The surface this binder covers lies near the start of the target chain, on a set of beta strands and their adjoining loops, where nonpolar side chains sit among charged ones. The target is an Anaphase-promoting complex subunit 4-like WD40 domain-containing protein from Pterygota, and the sequence may represent just one domain of it.

Target sequence: MAWDPTLRLMAIGTSSGAIKVFGRPGVEFYGQHQNNEYAVTKLVFLPNQGRIVSLCADNSLHLWEINEKDGVTVMEEVKAQSLEGKLKKISAICLESSGEHLLLGTEGGNIYLLNLKTFEMSETIIYVDVVMQNIPEDYKKIPGAVEAIAEQPGDPDKILIGYNRGLMVLWNRKKPGADQVCSEIILALNA

The binder is a 65-residue minibinder with this starting sequence: SNLRALMRFIKVFLVVFGPDNNFTEGDVERFHRMLHFLRDDEGLDVDVDIDAITLDDLRELYRQQ

Predicted complex (target, then binder):
């Protein structure tokens, strides 16, 4: 489920690969991914743009736009990225507060960046091996999948990375390094 | 849990469609349609009479959060 409180929209992705968008009374949109055997697993609104990014169970990303055609408002898929066989399965997403990138955490522990202007993968990658090299030895364990990503409020250069085996790292993207490391907060983030 | 999913949906609905408790009858109809969709198409176990939910019920839910 995703929402845009400025545009007064809510979106629900279905197990059959559909997106249903609900607005004010009389405002509804429907979109169907062509590969309808794959569930919609994640949704995010690009704030105040009438644009949605969807992730499907086949590791594909889709950009949708809500546009007006001949006095009728429609929702259309305008771009896609098929990442099956190219990346490990995407397990977490985080929209940058700048609106420039979507951060893509994978089951392999890496974080990739999708450029939202071009809808192409950025060359910048946050490698799990680099993160692990920058934490104290006592925390060096197999971290598993990226389960959650969040920007630090008020400091978009710092992201909190939650791995599914319980490791959490506050990672500095501009001065690569782990500012904080914890193994016990993961239960609070998962609740 | 179905209860957590339902409460999360209600909280988001209240924030998106009812700031300052300004709901209308159209918002009640929207709430019914979304609950029917969640129950019927996505298998959420909604153990209430959806169509019996009133505008006053929505306004009370807003006041209780």
């Amino acid at each position: 489920m995703a929402w845009d409180p400025t545009l007064r929209l809510m979106a629900i992705g279905t197990s059959s690969g559909a997106i249903k968008v609900f607005g004010r009374p009389g405002v509804e949109f429907y979109g169907q991914h062509q590969n309808n055997e794959y569930a919609v697993t994640k949704l995010v609104f690009l704030p105040n743009q009438g644009r949605i990014v969807s992730l499907c169970a086949d590791n594909s990303l889709h950009l949708w736009e809500i546009n007006e055609k001949d006095g009728v408002t429609v929702m259309e898929e305008v771009k896609a990225q098929s990442l099956e066989g190219k990346l490990k399965k995407i397990s977490a997403i985080c929209l940058e507060s700048s609106g420039e990138h979507l951060l893509l955490g994978t089951e392999g522990g890496n974080i990739y960046l999708l450029n939202l202007k071009t809808f192409e993968m950025s060359e910048t990658i946050i490698y799990v091996d680099v993160v692990m090299q920058n934490i104290p030895e006592d925390y060096k364990k197999i971290p598993g999948a990226v389960e959650a990503i969040a920007e630090q409020p008020g400091d978009p250069d710092k992201i909190l990375i939650g791995y599914n085996r319980g490791l959490m790292v506050l990672w500095n993207r501009k001065k690569p390094g782990a500012d904080q490391v914890c193994s016990e907060i993961i239960l609070a983030l998962n609740a | 849990s179905n209860l957590r999913a339902l409460m999360r949906f209600i909280k988001v609905f209240l924030v998106v469609f009812g700031p300052d408790n300004n709901f209308t009858e159209g918002d009640v109809e929207r709430f019914h349609r979304m609950l029917h969709f969640l129950r019927d198409d996505e298998g959420l176990d909604v153990d209430v009479d959806i169509d019996a939910i009133t505008l006053d019920d929505l306004r009370e839910l807003y006041r209780q959060q």

All complexes here are computer models, and all binding outcomes are predictions drawn from them, not measurements. Each round makes one or more replacements in the running best and is compared with it. At the outset that is the starting design, which the model cannot place reliably on the target.

Q: What does Glu42→Tyr, in the binder's second helix, do to the starting design?

A: It is expected to hurt. The replacement trades a negative charge for an aromatic ring, but neither version has a dependable position on the target, so no contact can explain the difference. The starting design remains the running best.

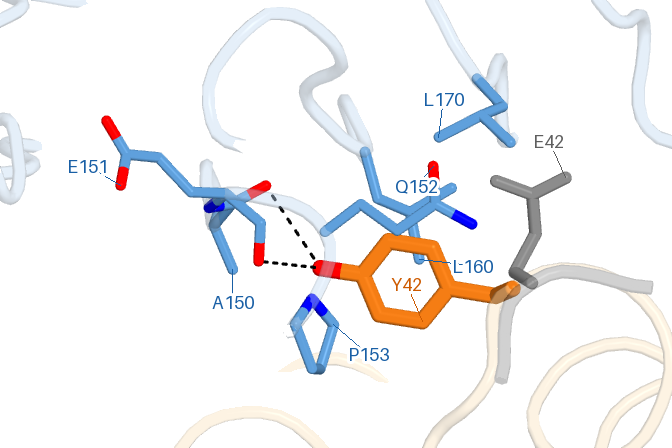
Glu42→Tyr near target Ala150, Glu151, Gln152, Pro153, Leu160 and Leu170, with the old binder laid onto the new pose, the old side chain in gray, the new one in orange and target residues in blue. Each close-up shows one of several predicted models, with close polar atoms joined by dashes; the description keeps to bonds found in a majority of the models.

Q: How does Val15→Glu, in the binder's first helix, fare?

A: Predicted binding stays about the same. A small nonpolar side chain becomes an acidic one, and the binder's placement is as uncertain as before. Val15 is kept.

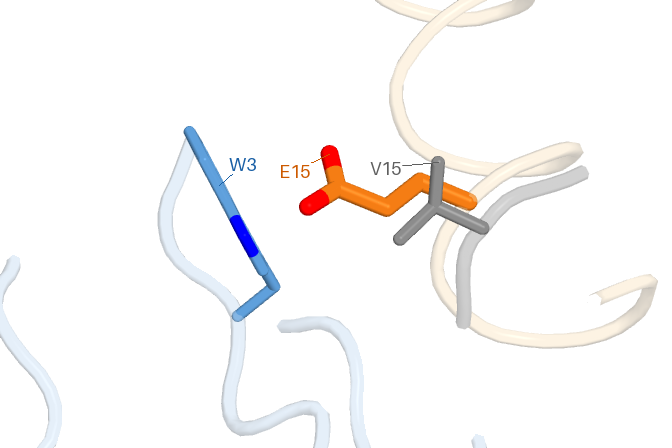
Val15→Glu, shown with target Trp3.

Q: What follows from Asp27→Glu in the binder's second helix?

A: The modelled interface improves, and the binder now takes up a well-defined position. Glu27 keeps the negative charge, reaches one carbon farther and just grazes Pro25 in a target loop. So faint a contact hardly explains the gain. Glutamate generally suits a helix better than aspartate, so the benefit may lie in the binder's own shape. This design becomes the running best.

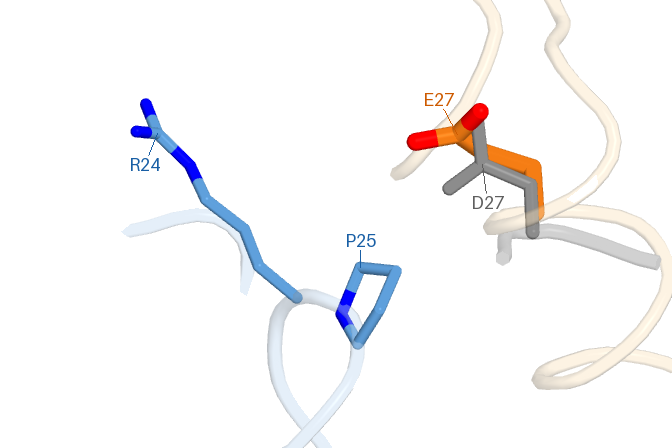
Asp27→Glu, shown with target Arg24 and Pro25.

Q: What happens with Arg33→Gly in the binder's second helix?

A: Little change in binding is expected. Arg33 lies against target Phe22 and Glu28 and forms a salt bridge with Glu28, but it also sits near the like charge of target Lys20. Glycine gives up attraction and repulsion together, which may roughly cancel.

Meanwhile, binder Arg30 trades its packing against target Arg24 and Pro25 for contact with Phe22 and a hydrogen bond to the Arg24 backbone, and binder Phe17 leaves target Arg8. The running best keeps Arg33.

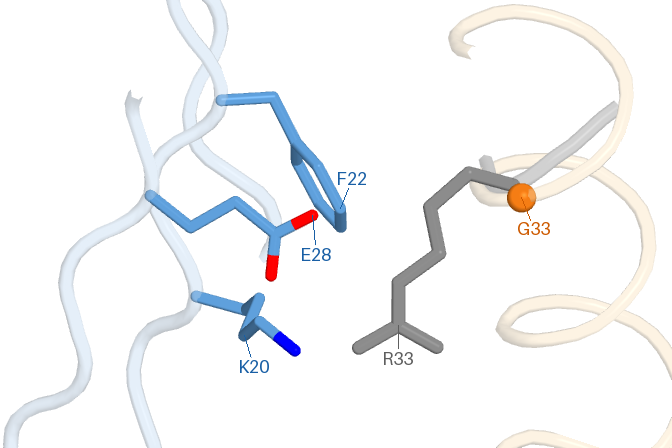
Arg33→Gly, shown with target Lys20, Phe22 and Glu28.

Q: What is the effect of Val12→Met in the binder's first helix?

A: The variant is expected to be a weaker binder. Val12 nestles against target Met1, Trp3 and Met10, whereas methionine, despite its length, misses Met10. Target Met1 also gains binder Phe9 as a partner and loses binder Arg8. A compact, branched side chain seems to fit this nonpolar spot better than a flexible one, and Val12 stays.

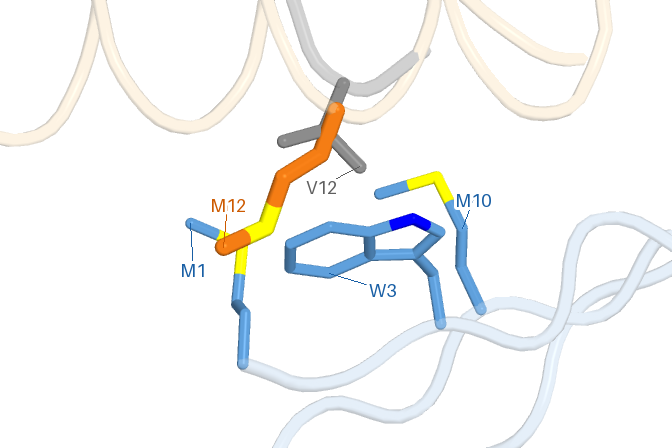
Val12→Met, shown with target Met1, Trp3 and Met10.

Q: What comes of Arg30→Thr + Val46→Ile, in the binder's second helix and a loop respectively?

A: Together they are expected to help. Arg30 rests against target Arg24 and Pro25, hydrogen-bonds to the backbone of Val27 and makes a salt bridge with Glu28. The much smaller Thr30 exchanges all this for contact with target Phe22. Binder position 46 has no lasting contact with the target in either form.

Elsewhere, binder Phe9 gains target Met1 and Ile12, and binder Phe17 gains Phe22. Binder Phe13 and Val16 lose target Met10, and binder Arg33 is no longer close to target Lys20. The helices may be settling more favorably on the nonpolar surface, but neither replacement can be credited alone. Both enter the running best.

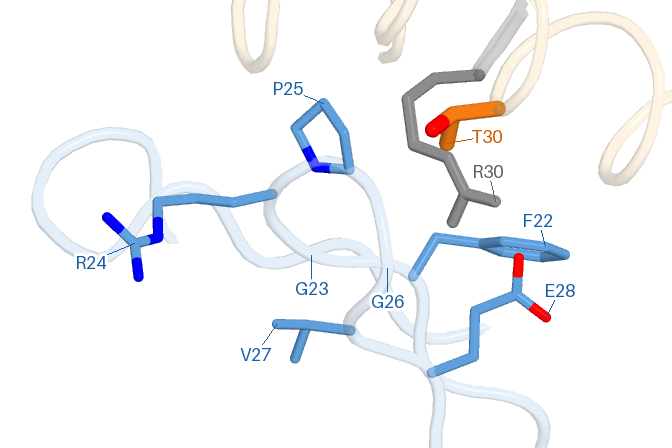
Arg30→Thr, shown with the target stretch from Phe22 to Glu28.

Q: How does the design respond to Gly26→Glu in the binder's second helix?

A: The modelled interface deteriorates sharply. Gly26 only brushes target Pro25, while glutamate presses against it, and binder Thr30 gains a hydrogen bond to the backbone of target Gly23. However, binder Phe17 and Thr30 both lose target Phe22, and binder Val16 loses target Leu9. A side chain here probably props the binder away from its nonpolar contacts. Gly26 is retained.

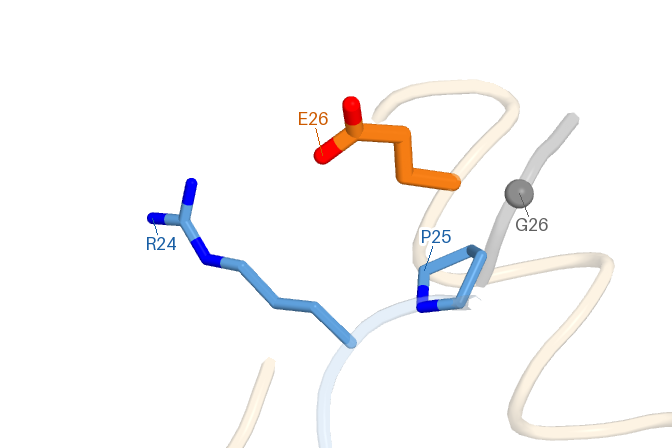
Gly26→Glu, shown with target Arg24 and Pro25.

Q: What do Val16→Leu + Phe17→Trp do in the binder's first helix?

A: The pair is expected to hurt. Val16 touches target Trp3, Arg8 and Leu9. Leu16 keeps Trp3, meets Pro5 and Met10 in place of the others, and makes a backbone hydrogen bond to target Arg8. Trp17 has the same target neighbors as Phe17, namely Arg8, Met10, Phe22 and Gly23.

In the other helix, binder Phe37 loses target Phe22. The added bulk may shift the binder, though the two replacements cannot be judged separately. Neither is kept.

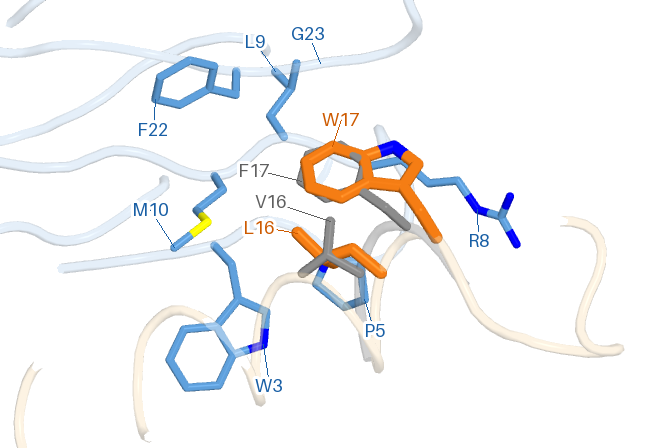
Val16→Leu + Phe17→Trp, shown with target Trp3, Pro5, Arg8, Leu9, Met10, Phe22 and Gly23.

Q: What does Val15→Glu do in the binder's first helix on the present running best?

A: This time a weaker binder is predicted. Val15 makes no persistent contact, and Glu15 only skims target Trp3. Around it, binder Phe13 and Val16 gain target Met10, while binder Phe9, Val16 and Phe17 lose target Ile12, Leu9 and Phe22 respectively. The cost may come from this repositioning of the helix, which would have gone unseen when the binder had no settled position. Val15 stays.

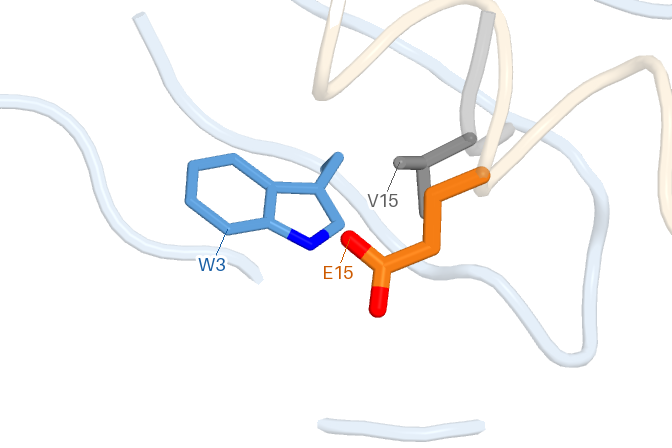
Val15→Glu, shown beside target Trp3.

Q: How does Met34→Phe, in the binder's second helix, turn out?

A: The modelled interface deteriorates. Both side chains sit against target Met10, Ile12 and Phe22, so the losses appear elsewhere. Binder Phe9 leaves target Met10, binder Leu38 leaves target Ile12, and binder Glu42 loses its hydrogen bond to the backbone of target Ser15. A rigid ring probably displaces neighbors that flexible methionine accommodates. Met34 is kept.

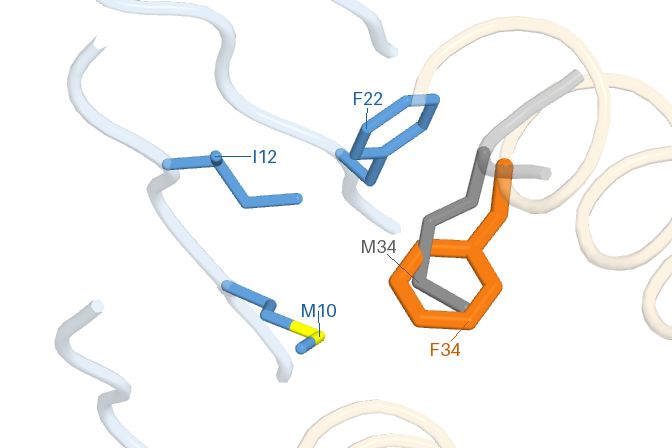
Met34→Phe, shown with target Met10, Ile12 and Phe22.

Q: What is the result of Phe37→Asn in the binder's second helix?

A: It is expected to hurt badly. Phe37 spans target Ile12, Thr14, Lys20 and Phe22, and with asparagine the model can no longer place the binder with confidence. A short polar amide presumably cannot cover the strand surface as the broad nonpolar ring does. Phe37 remains.

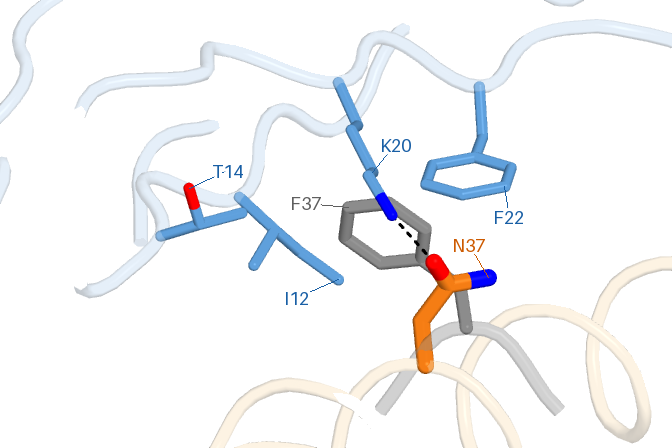
Phe37→Asn, shown with target Ile12, Thr14, Lys20 and Phe22.

Q: What about Leu38→Ile in the binder's second helix?

A: The variant is expected to be a much weaker binder. Either side chain touches target Ile12, and the only contact lost is between binder Val16 and target Leu9, which does little to explain so large a drop. Isoleucine branches closer to the backbone and might disturb the helix or its packing within the binder. Leu38 stays.

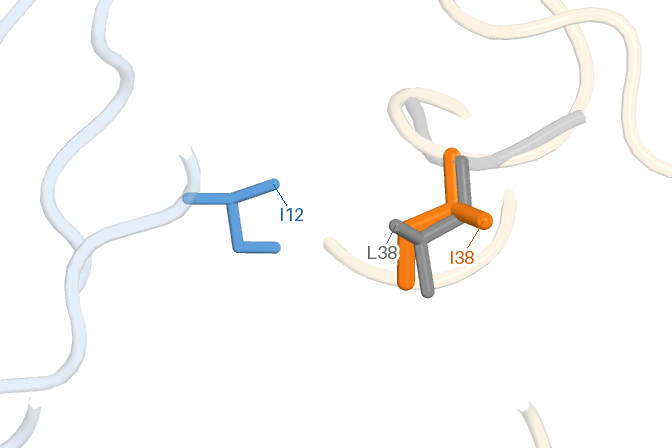
Leu38→Ile, shown with target Ile12.

Q: Where does Met34→Tyr, in the binder's second helix, lead?

A: Predicted binding falls steeply. Methionine fits against target Met10, Ile12 and Phe22, but the tyrosine variant has no reliable placement. Tyrosine has the bulk of the phenylalanine tried earlier and adds a hydroxyl, which may lack both room and a partner in this nonpolar site. The running best keeps Met34.

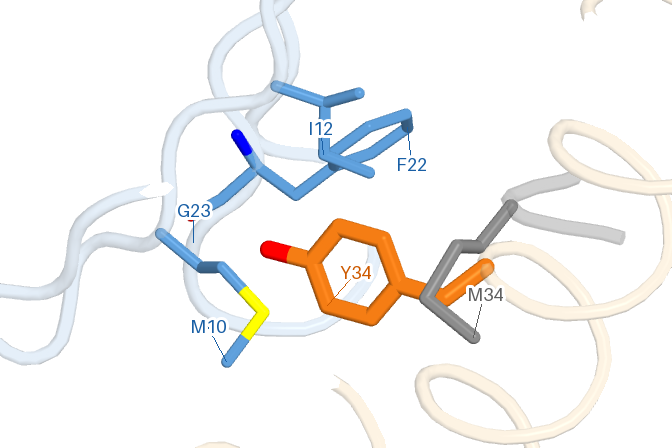
Met34→Tyr, shown with target Met10, Ile12, Phe22 and Gly23.

Q: How does Thr30→Lys affect the design from the binder's second helix?

A: The modelled interface deteriorates severely. Thr30 rests on target Phe22, and with lysine the binder's position becomes uncertain. A long side chain may fit poorly in the present arrangement. Positive charge alone is an incomplete explanation, since an earlier design held a defined position with arginine here. Thr30 is retained.

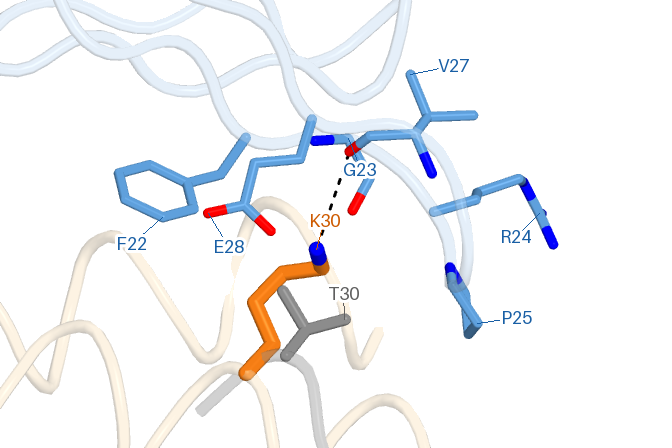
Thr30→Lys, shown with target Phe22, Gly23, Arg24, Pro25, Val27 and Glu28.

Q: What does Glu42→Tyr do in the binder's second helix on the present running best?

A: The variant is expected to be a stronger binder. Glu42 touches target Thr14 and hydrogen-bonds to the backbone of Ser15. Tyr42 gives up that bond, keeps Thr14 and reaches target Ile12, plausibly extending the nonpolar cover supplied by binder Phe37 and Leu38.

The same replacement is predicted to hurt the starting design, so its value seems to depend on the helix already being seated here. Tyr42 joins the running best.

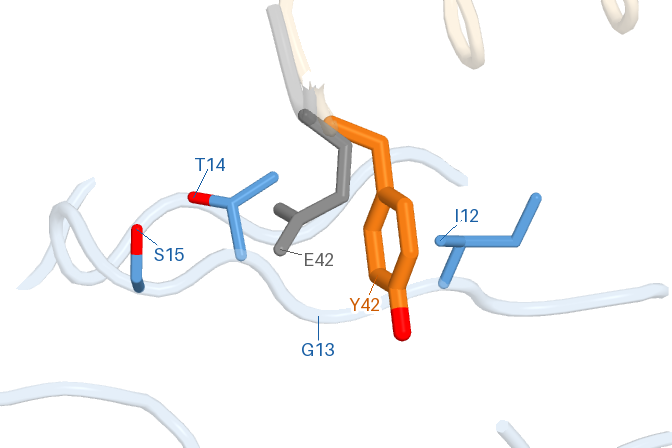
Glu42→Tyr, shown with target Ile12, Gly13, Thr14 and Ser15.

Q: What happens with Val16→Pro in the binder's first helix?

A: A large loss of binding is predicted. Val16 lies against target Trp3, Arg8 and Leu9, whereas the proline variant cannot be positioned with any certainty. Proline lacks the backbone hydrogen needed for a helical hydrogen bond, so it probably distorts the helix where it meets the target. Val16 stays.

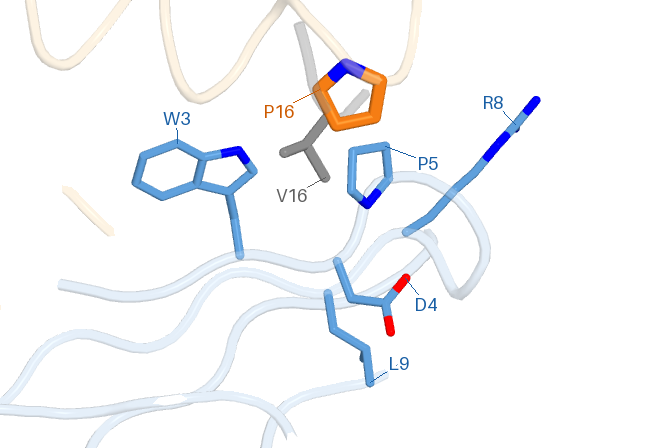
Val16→Pro, with the variant laid onto the earlier design's pose and shown with target Trp3, Asp4, Pro5, Arg8 and Leu9.

Q: How does Thr30→Leu, in the binder's second helix, fare?

A: It is expected to hurt greatly. Leucine touches target Phe22 just as threonine does, but the first helix shifts its contacts. Binder Phe13 and Val16 gain target Met10, while binder Phe9, Val16 and Phe17 lose target Ile12, Leu9 and Phe22 respectively. Taken with the lysine result, this suggests that a larger side chain fits poorly here, whether charged or nonpolar. Thr30 is kept.

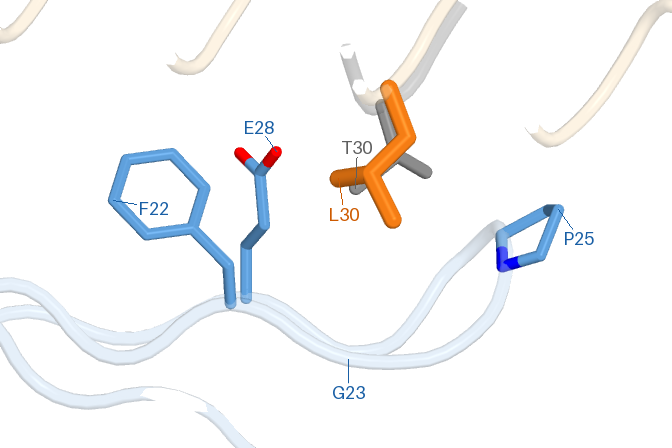
Thr30→Leu, shown with target Phe22, Gly23, Pro25 and Glu28.

The best design overall carries Asp27→Glu + Arg30→Thr + Glu42→Tyr + Val46→Ile. It has a confidently modelled interface and is expected to be a far stronger binder than the starting design.

Final sequence: SNLRALMRFIKVFLVVFGPDNNFTEGEVETFHRMLHFLRDDYGLDIDVDIDAITLDDLRELYRQQ

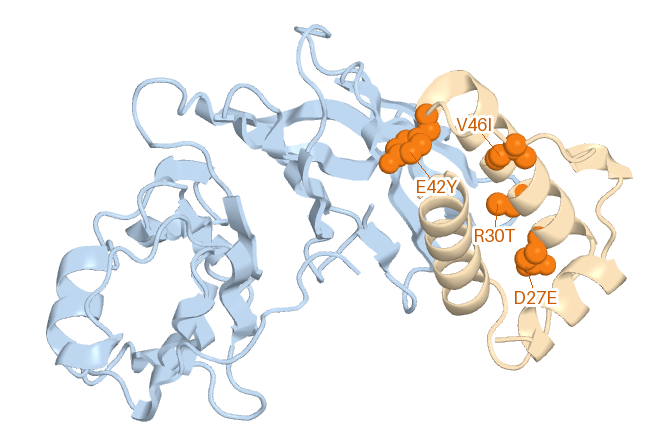
The whole final complex, with the target in pale blue, the binder in pale orange and the side chains that differ from the start as orange spheres.

The predictions favor a binder whose two helices closely cover the target's nonpolar patch around Trp3, Met10, Ile12 and Phe22. On the binder's first helix, they favor compact valines at 12 and 16 near target Trp3, in a design where Phe9 and Phe17 lie against target Met10. On its second helix, they favor flexible Met34, aromatic Phe37, Leu38 and Tyr42, which together cover target Met10, Ile12, Thr14 and Phe22. Near target Phe22 and Pro25, the binder does best in the models with glycine at 26, glutamate at 27 and small threonine at 30. The salt bridge from binder Arg33 to target Glu28 remains, though it appears dispensable in the earlier design where it is tested.

On the binder, the predictions argue against added bulk at 26 and 30, aromatic rings at 34, a small polar residue at 37 and proline at 16. They also disfavor methionine at 12, glutamate at 15 and isoleucine at 38. Above all, they favor side chains that fit their own spot without pulling the rest of the binder off the nonpolar patch.